The target was nucleoside 2-deoxyribosyltransferase from Candidatus Paceibacterota.

Target sequence: MKIFFSTSPRAKQDYSQEIERIYSYLDKNGLQLTDEIIRNVTEDEFYSWNDAQRKKYYVNTMHAIKKADICIFEATYPSLGVGHLINQALINGKPVITMYTNGKKPFMLDSADIDKITLVEYDKTNLETVLSSALEYAKEDSDVRFDFLISAAIGRYLNWISRVKKIPRSVFLRGMIEERMKADAEYGEV

Starting minibinder sequence: SVREIDGIKIYGPGKIYKVIVIVNGKRYEFKAEEVMVMPNVVIRTYDDELYFVFNPEKVEVIEL

Computed backbone of the complex, before any changes:
């Protein structure tokens, strides 16, 4: 399972221990990070970058988000950049975990479903437990809903095969698509 | 200052902005140091709070 994690480089001033605890948890639990740039850069280095370096960072970060199965953000430090990355993760259909501490909650205004974001508060004693629970929830929510109309003939076939094989119609359909995905060698190059 | 990167309008820092959004027919108003406008809106308020506005019907950003 691939994870994108990010936070504001400015958060390193007061939250460097928490940031490293998140990275260490992901490493120890066999979760593959799609990017570690925030772990390896100082705040001063990050904000001294020229335009070419900033563009390279942005391009690489977008690729890392697209590769991830789940995106995690530490958002205690209020940052427009973190907000942008959260939006990009949502646009790419990724489950989002947003973590904060010390009551520094980011606020959500919507008329729509915000269930794609798991927003959790942690403290110094429970960070790993909170992260573990959020990841377990996000794994369950990583599936996407897809609806389309089918003919009556297709409907009757799905009912018949579901009864004969003793599996749900959705399990049968998913299995067929998964087999086709494995057969399409060009898709594995994405 | 105001800049645009890949179709995303970014306001601030360095100035204060009044941000007006309409979501589900309800009007919200913010006093912000930074604003990012794209399909969703991200607002960092003058008192250092972060707001996400999903699927706004209207967004207006006014320099104060």
């Amino acid at each position: 399972m691939k994870i994108f994690f990010s936070t504001s480089p400015r958060a390193k001033q007061d939250y460097s221990q928490e940031i490293e605890r998140i990275y260490s948890y992901l490493d120890k639990n066999g979760l593959q990070l799609t990017d570690e740039i925030i772990r390896n850069v100082t705040e001063d280095e990050f904000y001294s970058w020229n335009d070419a370096q900033r563009k390279k960072y942005y391009v690489n970060t977008m690729h890392a988000i697209k590769k991830a199965d789940i995106c995690i953000f530490e958002a205690t430090y209020p940052s427009l950049g973190v907000g942008h990355l959260i939006n990009q993760a949502l646009i790419n259909g990724k489950p989002v975990i947003t973590m904060y501490t010390n009551g520094k909650k980011p606020f959500m205004l919507d008329s729509a479903d915000i269930d794609k974001i798991t927003l959790v508060e942690y403290d110094k004693t429970n960070l790993e437990t909170v992260l573990s629970s959020a990841l377990e929830y996000a794994k369950e929510d990583s599936d996407v809903r897809f609806d389309f109309l089918i003919s009556a003939a297709i409907g009757r076939y799905l009912n018949w095969i579901s009864r004969v094989k003793k599996i749900p119609r959705s399990v049968f359909l998913r299995g067929m698509i998964e087999e086709r995905m494995k057969a399409d060698a060009e898709y594995g190059e994405v | 200052s105001v800049r645009e990167i890949d179709g995303i309008k970014i306001y601030g820092p360095g100035k204060i902005y009044k941000v007006i959004v309409i979501v589900n027919g309800k009007r919200y108003e913010f006093k912000a140091e930074e604003v990012m406008v794209m399909p969703n809106v991200v607002i960092r308020t003058y008192d250092d709070e972060l707001y996400f506005v999903f699927n706004p019907e209207k967004v207006e950003v006014i320099e104060l």

Every structure described here, and every conclusion about binding, came from computational prediction rather than measurement.

## Mutant 1: E34Q + Y51L

In the starting binder, E34 lay against target L80 and Y51 against target F107. Against the target, E34Q + Y51L made for a far worse predicted binder. The mutant could not be placed on the target with confidence, so there were no new contacts to interpret. Losing an aromatic partner for F107 may have been costly, but the two mutations were not separated. The parent sequence was kept.

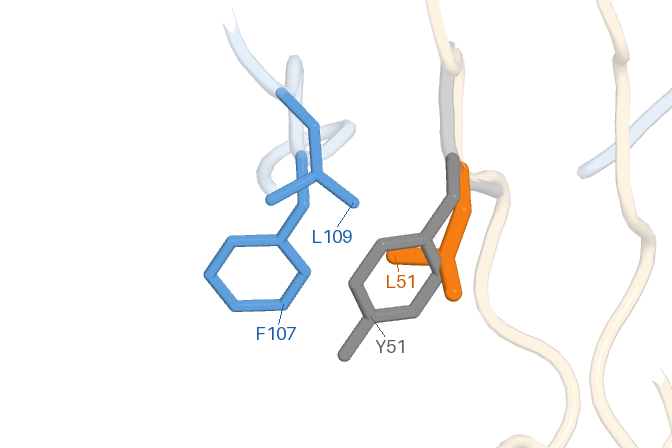
Y51L is shown beside target F107 and L109, with the old side chain in gray, the new one in orange and target residues in blue. Dashes in these pictures mark polar contacts in a single prediction; a bond that most other predictions lack is treated as absent in the text.

## Mutant 2: I16M

Binder I16 sat in a loop and had no consistent contact with the target. The I16M form was predicted to grip the target about as tightly as the parent sequence. Methionine also stayed out of the interface, which probably explained the indifference. The mutation was not carried forward.

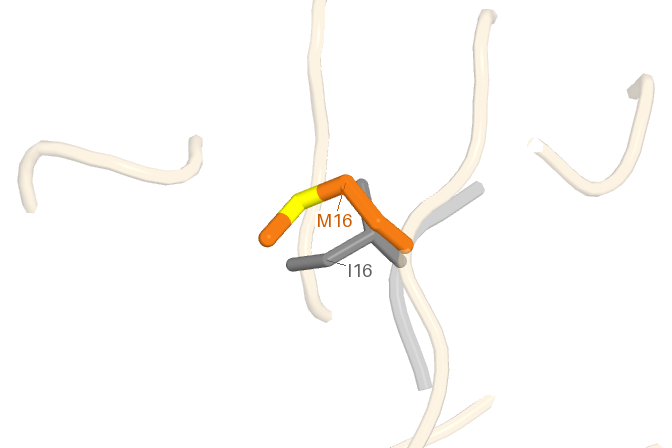
I16M is shown with no target residue near enough to be drawn.

## Mutant 3: V42I

Binder V42, in strand 5, rested on L80 and G83 of a target helix. This mutation brought a gain in predicted affinity and entered the parent sequence. I42 kept both contacts and also reached target H84, while binder N40 gained a hydrogen bond to target N87. Glycine leaves a hollow on a helix surface, and isoleucine's extra carbon plausibly filled the space around G83 better.

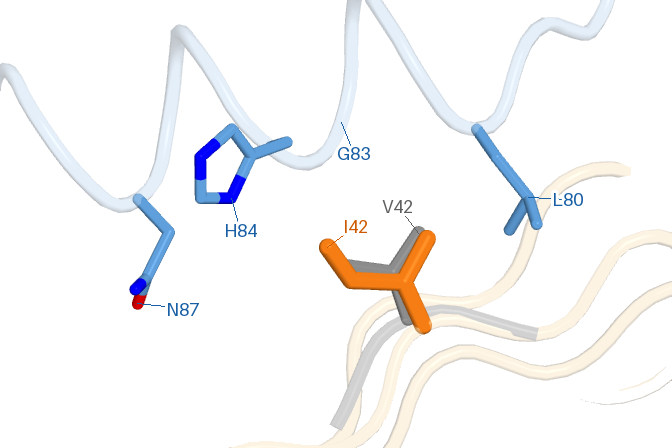
V42I is shown with target L80, G83, H84 and N87.

## Mutant 4: M36F

Binder M36, in strand 4, lay across target L80 and H84. M36F made for a much worse binder in the predictions and was dropped. No reliable bound arrangement emerged. Methionine can bend to follow a helix surface, and a rigid, wider ring may not have fitted the same space.

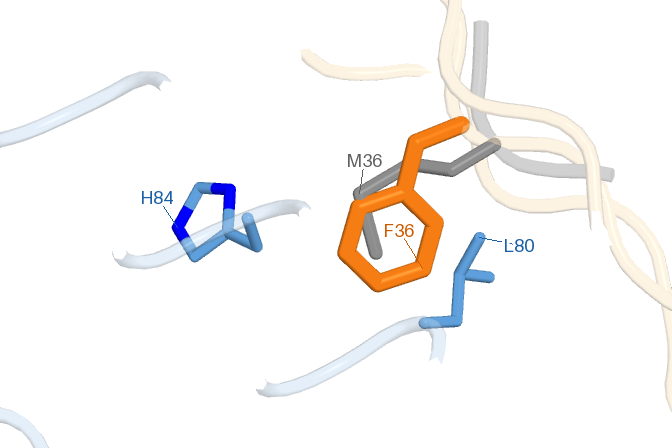
M36F is shown with target L80 and H84.

## Mutant 5: E49R + F54W

Both positions belonged to binder strand 6. E49 touched target F107, while F54 contacted target L90, M108 and D110 and paired its backbone with L109. The E49R + F54W form was predicted to grip more tightly and became the parent sequence.

R49 stayed against F107 and added a hydrogen bond to the backbone of target G103. W54 traded M108 for I114 and added a backbone hydrogen bond with target S111. Binder N24 also engaged target S111 and the D110 backbone. Arginine's reach or the extended strand pairing could have helped, but this mutant could not divide the credit.

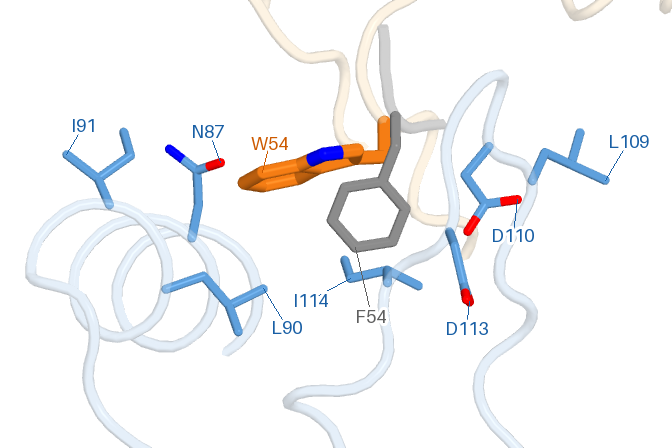
F54W is shown with target residues including L90, L109, D110 and I114.

## Mutant 6: I10W + E34L

Binder I10 only grazed target L80, and E34 lay against the same leucine. Predicted affinity fell sharply for this pair, and the parent sequence stood. Both W10 and L34 contacted L80, and binder R44 gained a hydrogen bond to target Y77. However, binder I42 lost target H84, and binder D48 lost target P78. Crowding around L80 may have shifted the binder, although neither mutation could be blamed individually.

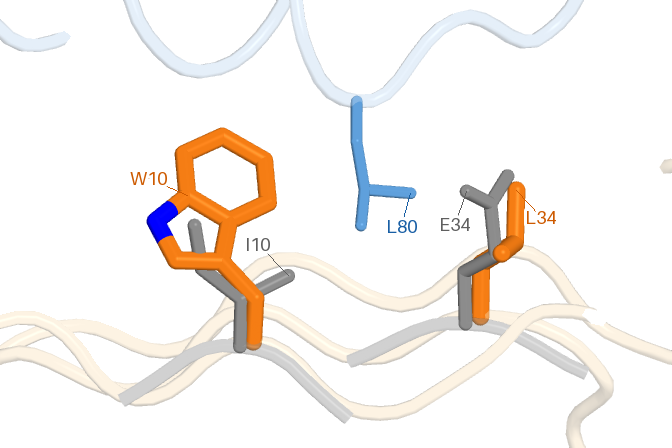
I10W + E34L is shown around target L80.

## Mutant 7: R44F

Binder R44, in strand 5, leaned on target P78. Against the target, R44F made for a far better predicted binder and joined the parent sequence.

The ring itself only brushed target L80, so its direct contacts did not explain the size of the gain. Elsewhere, binder V23 reached target L109, binder F30 moved from L109 to F107, and binder V41 met N87, while binder N24 lost its contacts with D110 and S111. Removing a charge near a nonpolar patch may have let the whole sheet settle more favorably.

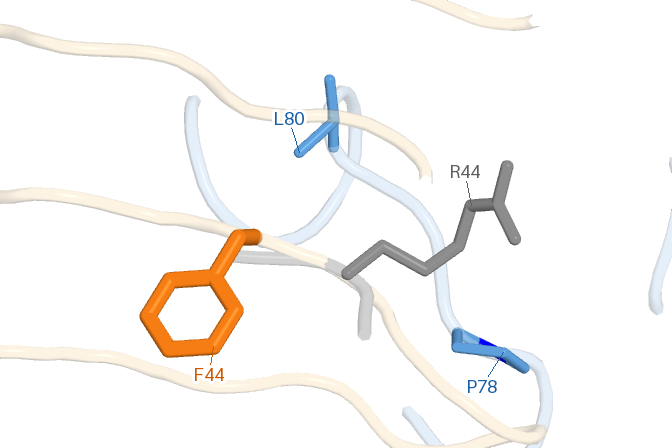
R44F is shown with target P78 and L80.

## Mutant 8: Y28W + E34K

In binder strand 4, Y28 touched target L109 and E34 touched target L80. The Y28W + E34K form was expected to hold the target about as tightly as the parent sequence, which was retained. Both new residues kept the same partners, although binder D48 slipped away from target K104. Tolerance of the charge reversal suggested that position 34 used mainly its side-chain carbons against L80, unless the two mutations offset each other.

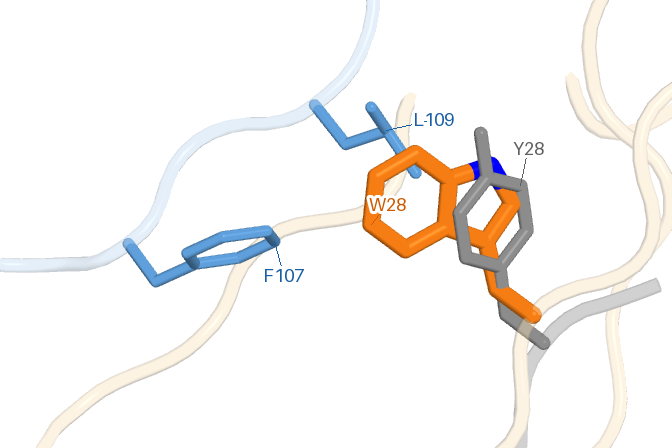
Y28W is shown with target F107 and L109.

## Mutant 9: F30M

Binder F30 rested against target F107. With F30M, predicted affinity was essentially level, and the parent sequence did not change. M30 barely reached F107, and binder D48 again lost its contact with target K104. This ring-to-ring contact seemed dispensable, perhaps because binder Y51 also covered F107.

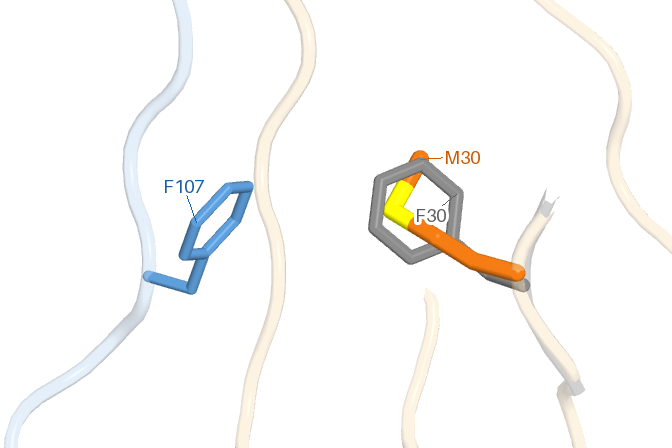
F30M is shown beside target F107.

## Mutant 10: W54V

In the current parent sequence, W54 contacted target N87, L90 and I114 and paired its backbone with L109. W54V made for a worse predicted binder and was set aside. Valine preserved the backbone pairing and touched target D110, but lost all three of tryptophan's side-chain partners. Binder N40 also lost its hydrogen bond to N87. Valine was probably too short to span the gap to the helix bearing L90.

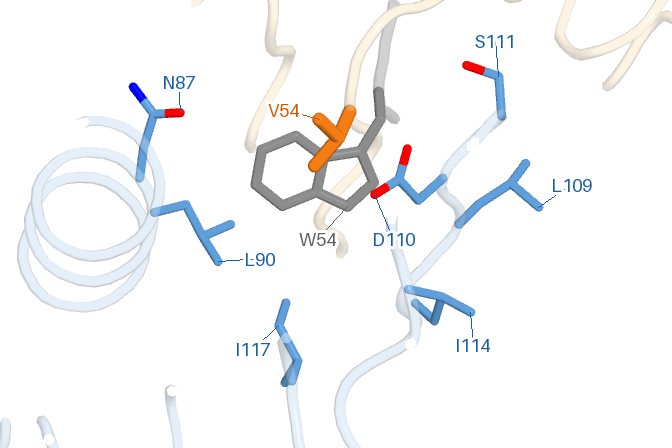
W54V is shown with target residues including N87, L90, D110 and I114.

## Mutant 11: N24Q

Binder N24, in a loop, now made only glancing contact with target D110. The N24Q form was modelled as gripping about as tightly, and it was not adopted. The longer amide did form a hydrogen bond to D110. Such a bond at the interface rim competes with water, which may explain why it added so little.

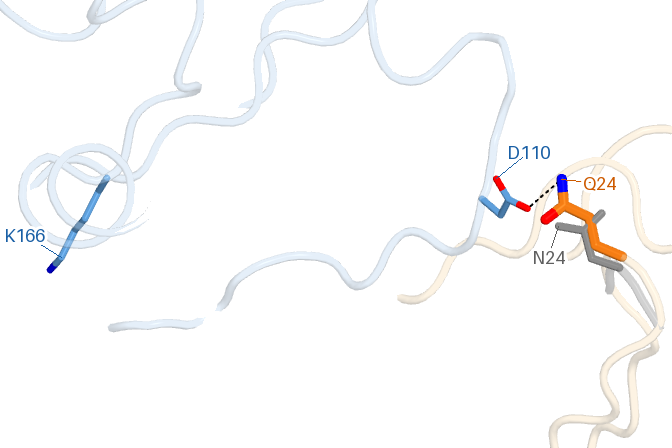
N24Q is shown with target D110 and K166.

## Mutant 12: N40G + T45E

Binder N40 hydrogen-bonded to target N87, and binder T45 sat against target P78. The pair produced a loss of predicted affinity, so the parent sequence remained. G40 had no lasting target contact, although binder W54 picked up a hydrogen bond to N87. E45 only skimmed target P78, S79 and L80. A looser glycine loop or a charge beside this largely nonpolar patch could each have contributed.

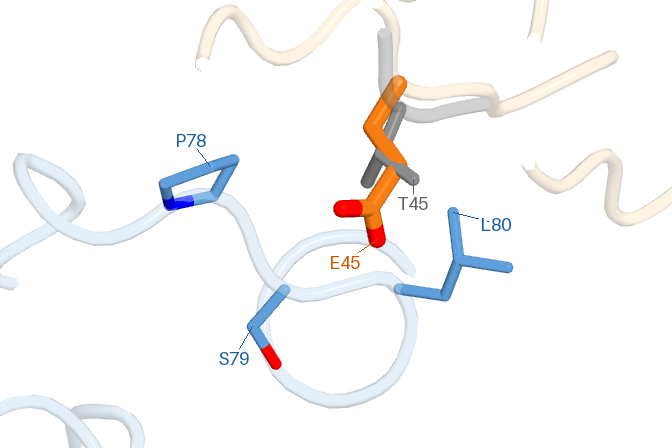
T45E is shown with target P78, S79 and L80.

## Mutant 13: N40D

This mutation changed only binder N40, the hydrogen-bond partner of target N87. Against the target, N40D left the binder about unchanged in the predictions, and it was not kept. D40 made no stable contact, and binder W54 again bonded to N87. The N40 bond therefore appeared replaceable, and its loss alone was unlikely to explain the preceding mutant.

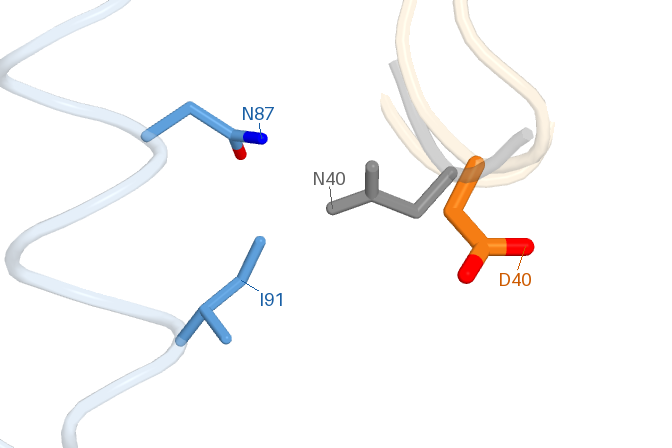
N40D is shown with target N87 and I91.

## Mutant 14: M38Y + V53Y

Binder M38 lay against target N87, and binder V53 against target L109. The M38Y + V53Y form was predicted to grip far less tightly and was discarded. Y38 shifted to target H84, touching it and forming a hydrogen bond, while Y53 stayed on L109. Binder F30 lost target F107, and binder N40 lost its bond to N87. Either added ring, or both, may have disturbed the fit of the sheet.

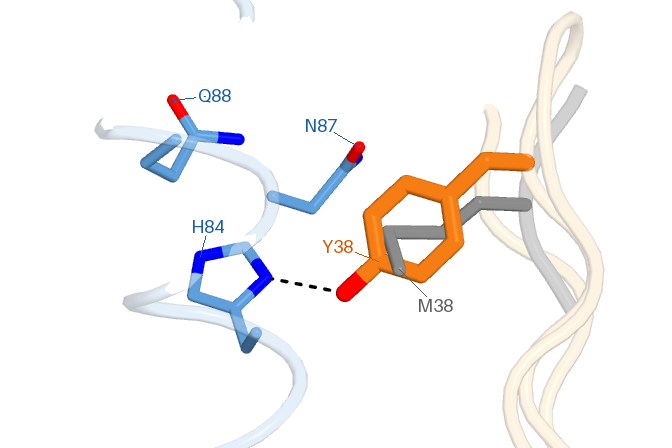
M38Y is shown with target H84, N87 and Q88.

## Mutant 15: W54F

This mutation restored the starting residue in place of binder W54, which touched target N87, L90 and I114. Predicted affinity stayed near parity, and the parent sequence kept tryptophan. F54 retained L90 and the backbone pairing with L109, and it also contacted target D110 and I117. Either ring apparently reached far enough. This hinted that E49R had mattered in mutant 5, although R44F had since changed the background.

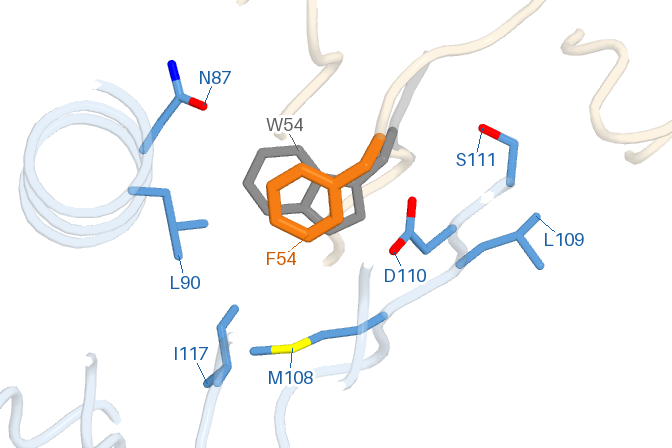
W54F is shown with target residues including L90, L109, D110 and I117.

## Mutant 16: N40Y + L50W

Binder N40 bonded to target N87, while binder L50 touched target P78 and paired its backbone with F107. N40Y + L50W made for a far worse computed binder and was rejected.

Y40 found no regular partner. W50 kept the backbone pairing, bonded to the backbone of target Y77, and pressed into a broad site that included target A75, V82, I86 and P106. Binder D48 lost its salt bridge to target K104. The indole may have wedged the surfaces out of position, although Y40 could have contributed. More contacts had not meant stronger predicted binding.

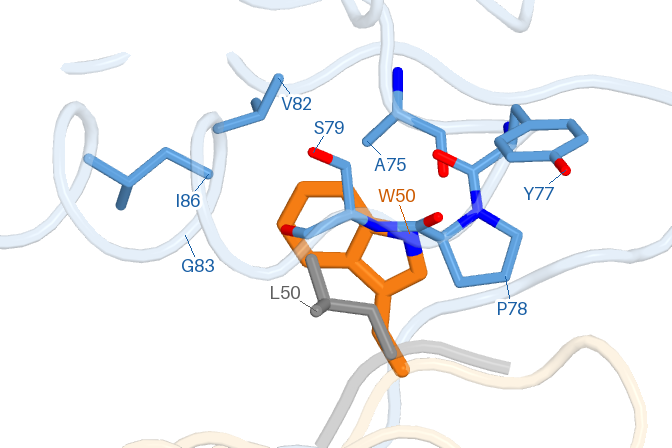
L50W is shown with target residues including A75, Y77, P78, V82 and I86.

## Mutant 17: T45V

Binder T45 rested on target P78. The T45V form was predicted to hold on about as tightly, leaving the parent sequence in place. V45 kept that contact, and binder D48 moved from target K104 toward P78. Valine and threonine have nearly the same shape, so a compact side chain seemed sufficient here, with or without the hydroxyl.

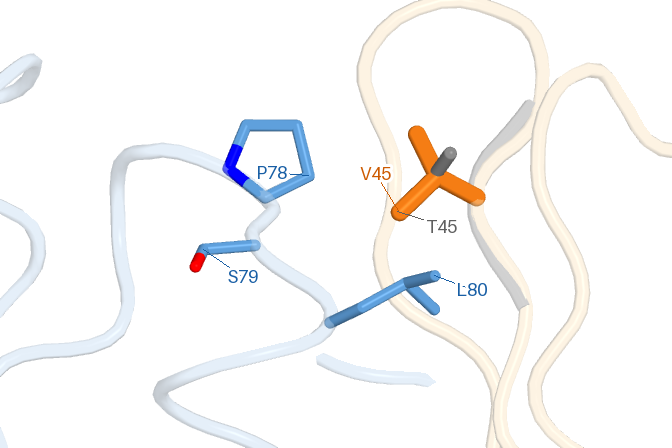
T45V is shown with target P78, S79 and L80.

## Mutant 18: W54Y + E57V

Binder W54 contacted target N87, L90 and I114, whereas binder E57 had no persistent target contact. This pair lowered predicted affinity and was not retained. Y54 kept the backbone pairing with target L109 and touched S111 and I114, but lost N87 and L90. V57 remained off the interface. Tyrosine's hydroxyl may have steered the ring away from L90, which would fit the valine result, but an indirect effect of E57V could not be excluded.

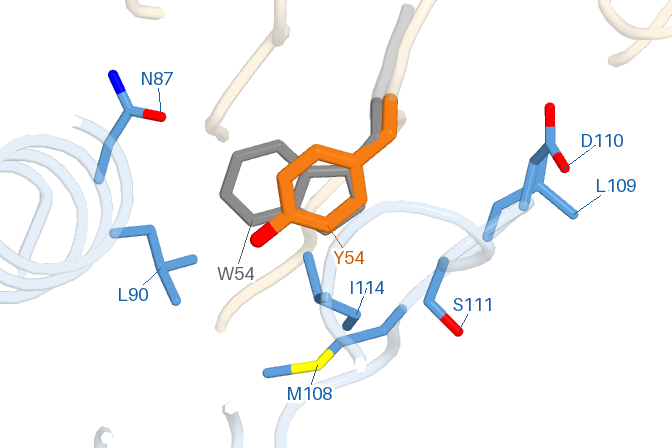
W54Y is shown with target residues including N87, L90, S111 and I114.

## What the target wanted

The best design was mutant 7, which carried V42I + R44F + E49R + F54W. It had a confidently modelled interface and was predicted to bind far better than the starting design.

Final sequence: SVREIDGIKIYGPGKIYKVIVIVNGKRYEFKAEEVMVMPNVIIFTYDDRLYFVWNPEKVEVIEL

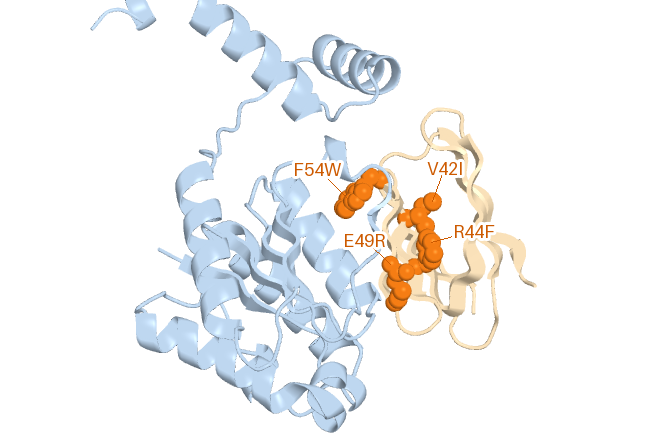
The final complex is shown with the target in pale blue, the binder in pale orange and the side chains that differ from the start as orange spheres.

The predictions favored a binder strand paired with the target's strand, through backbone hydrogen bonds from binder L50, F52 and W54 to target F107 and L109. Binder F52 covered target G83, I86 and M108, while binder Y51 and V53 lay on F107 and L109. Position 54 did best with tryptophan or phenylalanine, the residues that reached target L90.

Against the target helix, the predictions favored flexible methionine at binder position 36, isoleucine over valine at 42, and phenylalanine over arginine at 44. Some of these benefits may have been indirect, since in the final model it was neighboring binder I43 that covered target L80 and G83. Threonine or valine suited position 45, beside target P78. Arginine at 49 reached the target backbone, at K105 in the final model, but was never tested alone.

The predictions disfavored phenylalanine at binder position 36 and valine at 54. Added bulk at 10, 38, 50 or 53, leucine at 51, glutamate at 45 and tyrosine at 54 were also suspect, though each appeared only alongside another mutation. Extra polar contacts at the rim offered little. Overall, the models favored intact strand pairing and nonpolar side chains sized to the space available.